# Recognition of a CID domain-containing protein by a helical minibinder

The target is a CID domain-containing protein from the flatworm Macrostomum lignano, and the sequence used may represent just one domain.

Target sequence: MRMNALACLEQLMDRLDKMTILEDLLPFLLDISFSDPDIYMAVINIYKRMLTDKKFGLTYNVIATKVLPHLIPYTVNPNLRRDDFRCVMETLNAMWSRLETGRAAQMKLEDADGNDSMDEYE

The site is a largely helical surface near the target's N-terminus, with nonpolar side chains bordered by charged ones. An 89-residue minibinder meets it with two helices.

Starting binder: NDIDIIEFVLMIINKAIERYIKRLEDVLEFLRENEEGGELNEDEIEAAEKYIRRLARRIAELIKARRELEEALEVAKEIEREQRKIERR

A model of the two together, with the target as the first chain:
Amino acid sequence: MRMNALACLEQLMDRLDKMTILEDLLPFLLDISFSDPDIYMAVINIYKRMLTDKKFGLTYNVIATKVLPHLIPYTVNPNLRRDDFRCVMETLNAMWSRLETGRAAQMKLEDADGNDSMDEYE
Amino acid sequence: NDIDIIEFVLMIINKAIERYIKRLEDVLEFLRENEEGGELNEDEIEAAEKYIRRLARRIAELIKARRELEEALEVAKEIEREQRKIERR
């Protein structure tokens, strides 16, 4: 029953606007207690959809400060099946890559503003 | 729990339905206003009608999903009531 409702939501995510995803769905996901591996995997699959499509607006800051801290503790739960664990790690690695890329790009912009502003006076 | 998750998903679906209905109403009003003035050519009218059909399909998909989840919610509530009876014994 729980898995069916979240699976339904995953299938309908293309019908949702960005504000609904960020203002309603994301806070709800972050508040879920992982009582069993089925609900954990359903949440993982929703995040996988958010990572795949940029229109959902999952930022590197939210990934680092809220999403990863909520998801990581369950990765060592012995109830995760081998195939599910592989899917979880692939999803978390994609999150980590977005964090690295997004933060690095922001640092590059901060460096360029300091340097290029002086050059622009030429 | 199951009930909280189903109720949350229903809230999300209802928001989406309302937004698609508003889009449909807006495009129908646009057509009515511009067809009366004769300012739309045949290609523009056809594009708007195709968009209307797409919106209607999406509304129908969401209504079907809502109905299925409402049925699931009633089952979940019945299961919870039966579990409470068992725990009182």

All structures and binding effects here are model predictions, and experiments might show otherwise. Each variant is built on and compared with the template, the best design up to that point.

## The charged borders

With D2E, L62R and A65V together, predicted affinity falls sharply, and no reliable bound arrangement emerges. In the template, binder Asp2 forms a salt bridge with target Arg2, binder Leu62 rests against target Leu12 and Arg15, and binder Ala65 grazes target Cys8 and Leu12. An arginine at 62 would put positive charge beside both a leucine and another arginine, a plausible but unisolated cause.

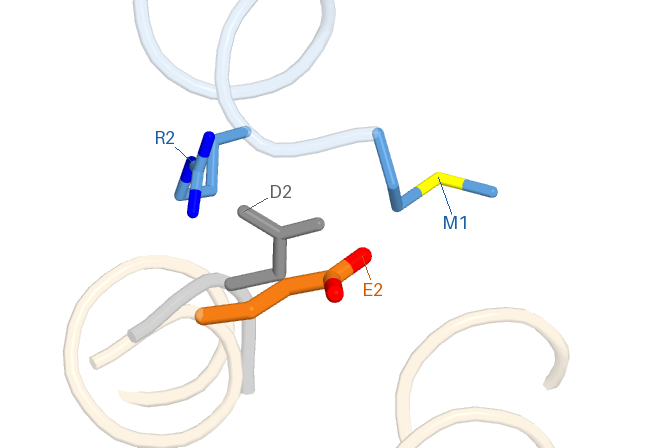
D2E is shown near target Met1 and Arg2, with the old side chain gray, the new one orange and target residues blue. The close-ups each come from a single predicted structure, whose polar contacts are dashed; the description keeps to bonds found in a majority of the models.

D2N appears to have essentially no effect on predicted binding, and the template is retained. The neutral asparagine gives up the salt bridge and only brushes target Arg2, suggesting that this ion pair contributes little.

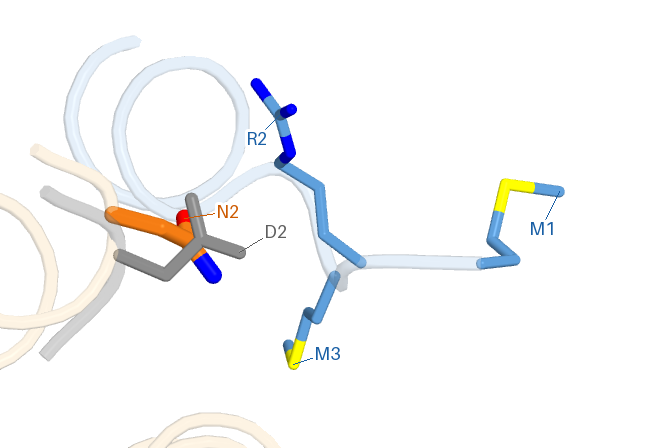
D2N is shown with target Met1, Arg2 and Met3.

Swapping in V9D, R58W and L62F is expected to leave a much weaker binder, with no dependable pose. Template Val9 sits against target Ala5 and Leu9, where an aspartate would be costly to strip of water. The other replacements bring large rings to the area of target Arg15, and their effects cannot be separated from the aspartate's.

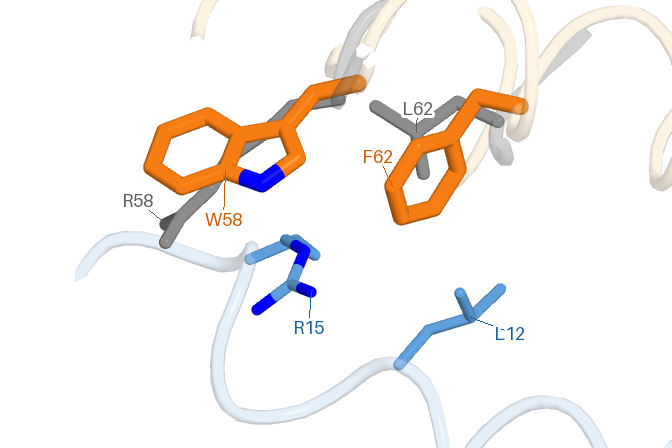
R58W and L62F are laid onto the template's pose beside target Leu12 and Arg15.

The variant with D4K, R19K and Y20L shows poorer predicted binding. Binder position 4 skims target Phe28 before and after. Binder Lys19 preserves the salt bridge to target Asp17 but not the arginine's packing, while Leu20 loses the tyrosine's contact with target Arg15. The links from binder Glu61 to target Arg15 and from binder Ile12 to target Thr20 also disappear, so the cost may be spread across this border.

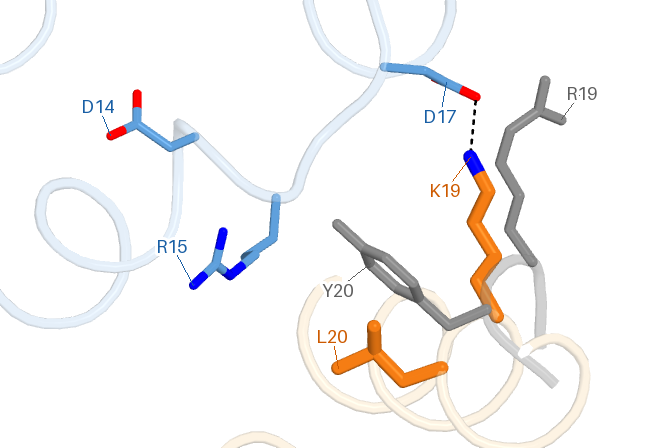
R19K and Y20L are shown with target Asp14, Arg15 and Asp17.

## The first helix and the nonpolar patch

Together, I6P, I12E and K15R appear highly detrimental to predicted binding, leaving no credible complex. In the template, binder Ile6 lightly touches target Ala5, binder Ile12 nestles among target Leu16, Thr20 and Asp24, and binder Lys15 pairs with that aspartate. Arginine conserves the charge, but proline can disrupt the helix and glutamate would bring a like charge close to target Asp24.

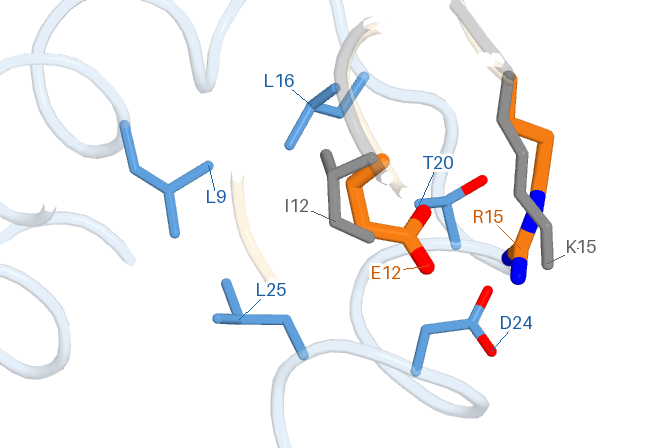
I12E and K15R are laid onto the template's pose among target Leu9, Leu16, Thr20, Asp24 and Leu25.

Following V9P alone, computed affinity drops steeply, and the binder cannot be placed with confidence. The valine packs against target Ala5 and Leu9. Proline is also nonpolar, but it lacks the amide hydrogen needed for helical hydrogen bonding and probably distorts this stretch of the binding helix.

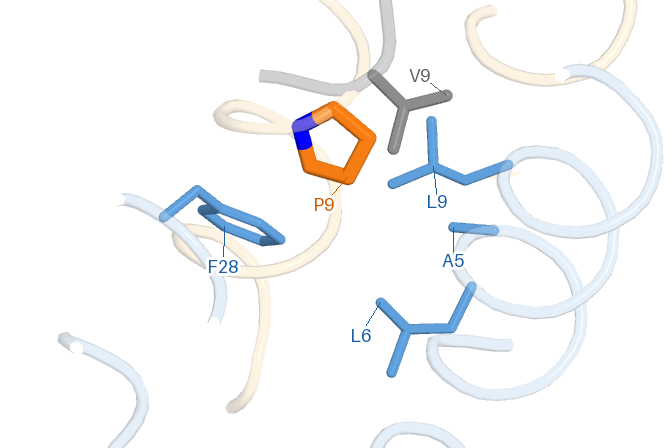
V9P is shown with target Ala5, Leu6, Leu9 and Phe28.

## Around target Cys8, Leu12 and Arg15

L69V appears to impair binding in the model. Binder Leu69, on the second helix, reaches target Ala5 and Cys8, whereas the shorter valine only grazes Cys8. Packing against target Leu12 also passes from binder Leu62 to Ala65. The leucine's length seems necessary to span the gap between the proteins.

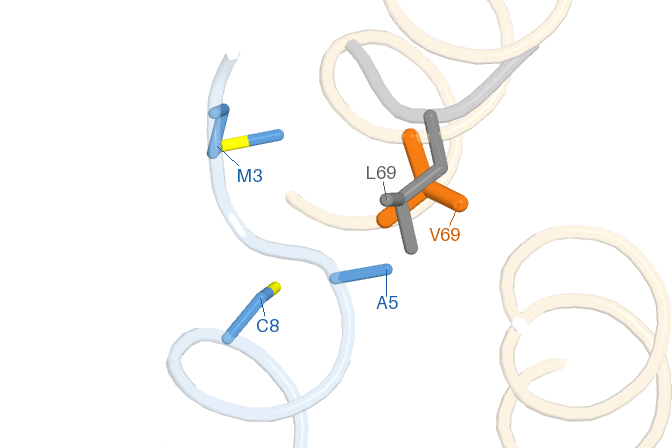
L69V is shown with target Met3, Ala5 and Cys8.

Swapping in R58W by itself is predicted to give a stronger binder, and this variant becomes the template. Binder Arg58 lies against target Arg15, bringing like charges together. Tryptophan maintains the contact without the repulsion, and aromatic faces are good partners for arginine. The earlier loss with V9D and L62F therefore probably arose from one or both of those companions.

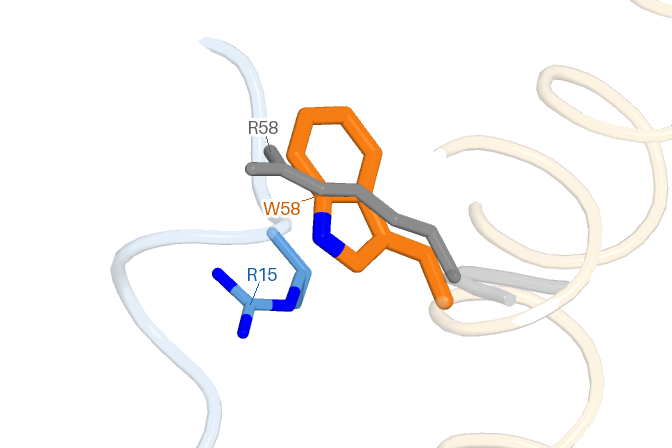
R58W is shown beside target Arg15.

The I13A variant shows far poorer predicted binding. Binder Ile13 presses on target Leu12, which alanine can scarcely reach. Binder Leu62 also loses its hold on that leucine, and binder Ile12 its contact with target Thr20. The isoleucine thus seems to support the surrounding packing as well as supplying its own.

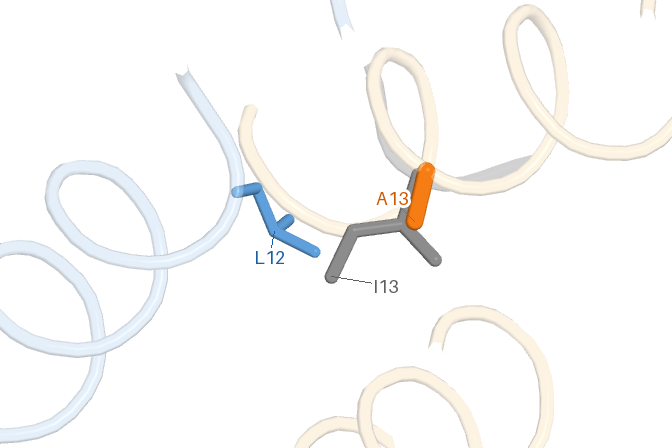
I13A is shown beside target Leu12.

The combination of I6V, A16L and A65M appears detrimental to computed binding. Binder position 6 trades a light touch on target Ala5 for packing against target Met1. Where the alanines made only glancing contact, binder Leu16 now engages target Leu12, Arg15 and Leu16, and binder Met65 engages target Cys8 and Leu12. Despite further gains at the edges, binder Ile12 loses target Leu16, Thr20 and Asp24, suggesting that added bulk unseats an existing fit.

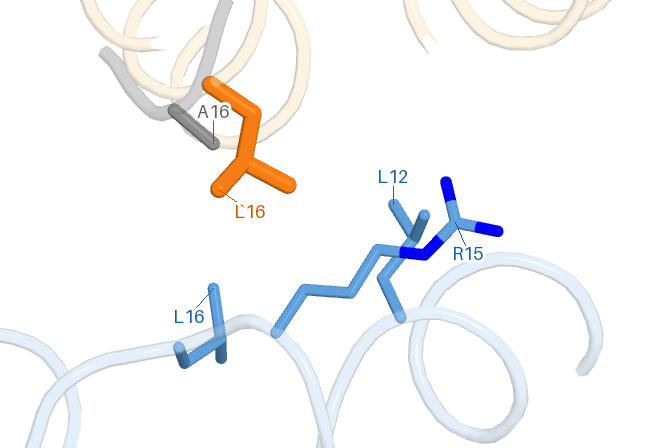
A16L is shown with target Leu12, Arg15 and Leu16.

With I12R, K15R and W58Y, predicted affinity decreases greatly, and no trustworthy pose remains. The replaced binder residues serve the target's Leu16–Thr20–Asp24 pocket, Asp24 and Arg15, respectively. The last two replacements conserve chemical character, which points to the charge at 12. However, both variants that charge this position also carry K15R, so the cause remains an inference.

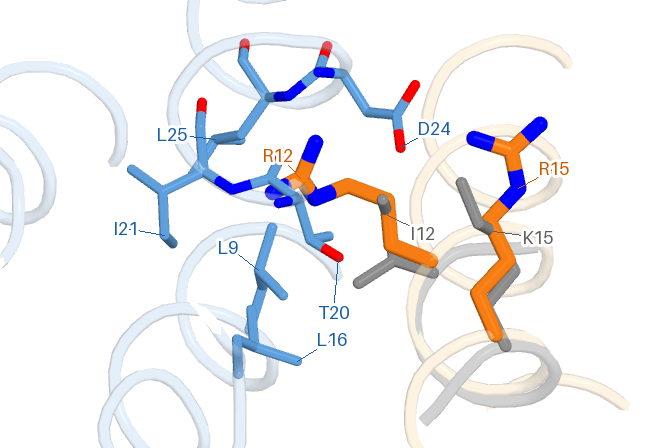
I12R and K15R are laid onto the template's pose among target Leu9, Leu16, Thr20, Ile21, Asp24 and Leu25.

V9I, W58S and L62M together appear to impair modelled binding severely. Binder Ile9 adds target Leu6 to the valine's partners, and binder Met62 reaches target Arg15 as well as Leu12. Binder Ser58, however, makes little contact with Arg15, and binder Tyr20 loses its hydrogen bond to that residue's backbone. Removing the aromatic cover is a likely contributor, though it is not tested alone.

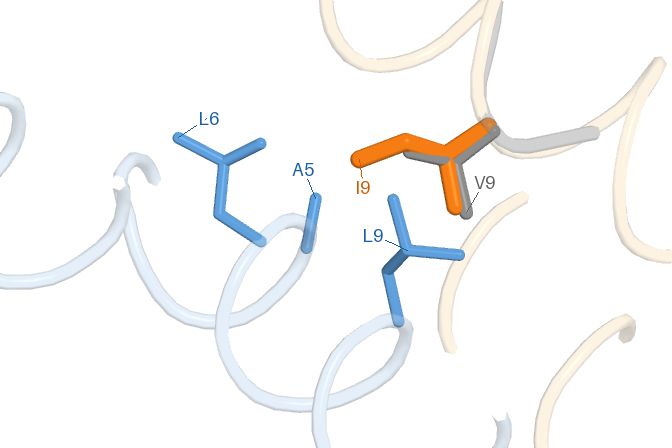
V9I is shown with target Ala5, Leu6 and Leu9.

Swapping in A65M alone is expected to leave a weaker binder. Methionine turns the alanine's slight contact with target Cys8 and Leu12 into full packing, but binder Leu62 no longer packs against Leu12. The larger side chain seems to compete with its neighbour, and it may also account for some of the loss seen with I6V and A16L.

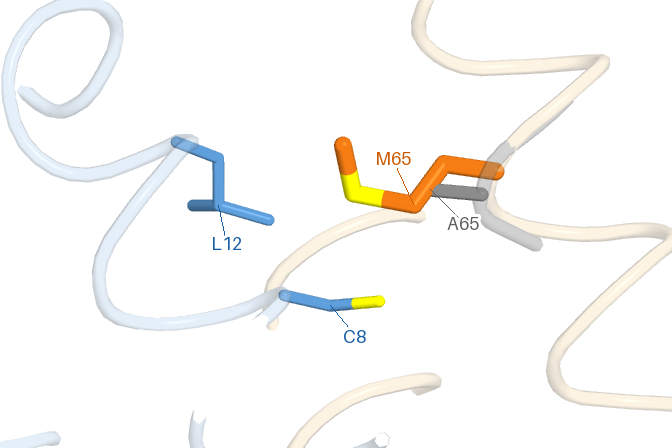
A65M is shown with target Cys8 and Leu12.

## Target Phe28 and the N-terminal edge

The F8Y variant shows poorer binding in the prediction. Binder Phe8 lies against target Asp24, Leu25 and Phe28. Tyrosine keeps Phe28 and hydrogen-bonds to the Asp24 backbone, but gives up packing on Asp24 and Leu25. Other contacts shift, with binder Ile12 gaining target Leu25 and losing Thr20. The new hydrogen bond apparently does not repay the cost of accommodating a hydroxyl.

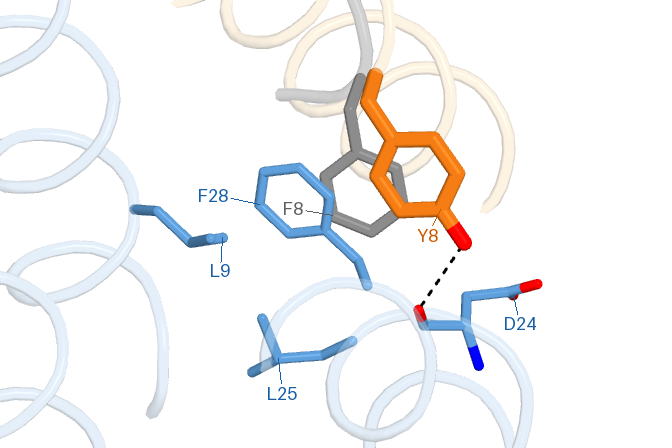
F8Y is shown with target Leu9, Asp24, Leu25 and Phe28.

D2I, I6Y and Y20D jointly appear detrimental to predicted binding. Binder position 2 stays marginal, brushing target Arg2 instead of Met1, and binder Tyr6 makes fuller contact with target Ala5. Binder Asp20, despite its complementary charge, loses both the tyrosine's packing on target Arg15 and its backbone hydrogen bond. This echoes the variant containing Y20L, although neither isolates the position.

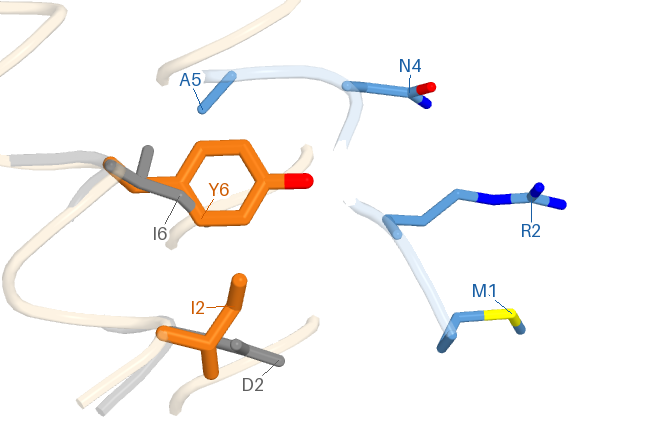
I6Y and D2I are shown with target Met1, Arg2, Asn4 and Ala5.

Following M11R, E68Y and A72E, predicted affinity increases, and this variant becomes the template. Binder Tyr68 hydrogen-bonds to the backbone of target Met3, a residue the glutamate only grazed. Binder Glu72 exchanges the alanine's packing on Met3 for a salt bridge with target Arg2, and binder Ile12 gains target Leu9. Position 11 makes no lasting target contact before or after. The new polar links plausibly secure this edge, but no single replacement can be credited.

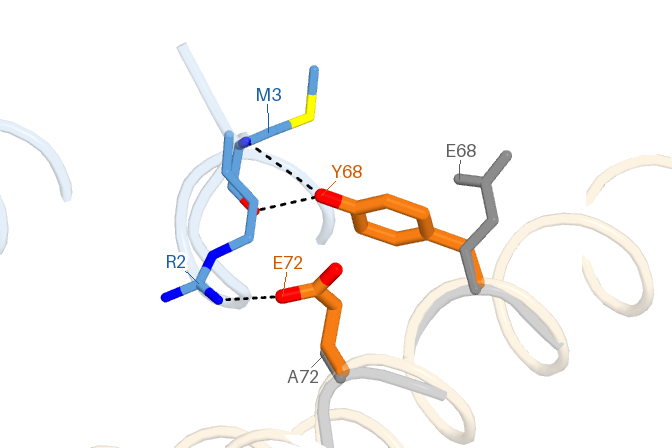
E68Y and A72E are shown with target Arg2 and Met3.

## What the target asks of a binder

The best design carries R58W together with M11R, E68Y and A72E. It is predicted to bind far better than the starting design, with a confidently modelled interface.

Final binder: NDIDIIEFVLRIINKAIERYIKRLEDVLEFLRENEEGGELNEDEIEAAEKYIRRLARWIAELIKARRYLEEELEVAKEIEREQRKIERR

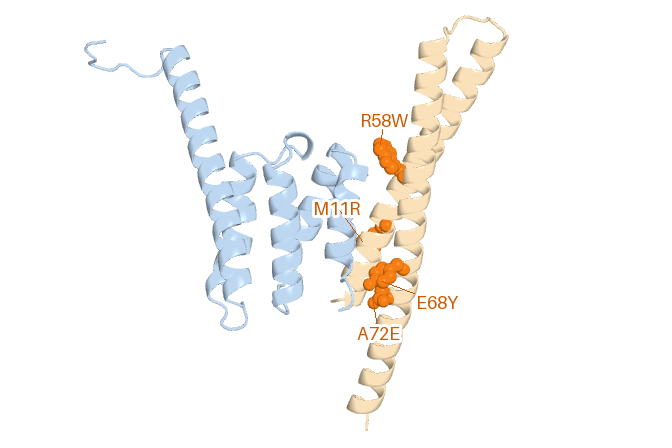
The final complex is shown with the target pale blue, the binder pale orange and side chains that differ from the start as orange spheres.

The predictions favor a nonpolar core of binder Ile5, Phe8, Val9, Ile12, Ile13, Leu62 and Leu69, covering the target's helical face from Ala5 to Phe28. Single replacements support phenylalanine at 8, valine over proline at 9, full-length aliphatic side chains at 13 and 69, and a small residue at 65.

Around this core, the favored design flanks target Arg15 with binder Trp58, Tyr20 and Glu61, with the clearest evidence for tryptophan. Binder Lys15 and Arg19 pair with target Asp24 and Asp17, while binder Tyr68 and Glu72 hold the target's N-terminal edge. The charge at binder position 2 seems dispensable.

The predictions argue against proline in the first helix, a positive charge facing target Arg15, and added bulk that displaces established packing. Charges at binder positions 9, 12 and 62 also look unfavorable, although these are seen only in combination with other replacements.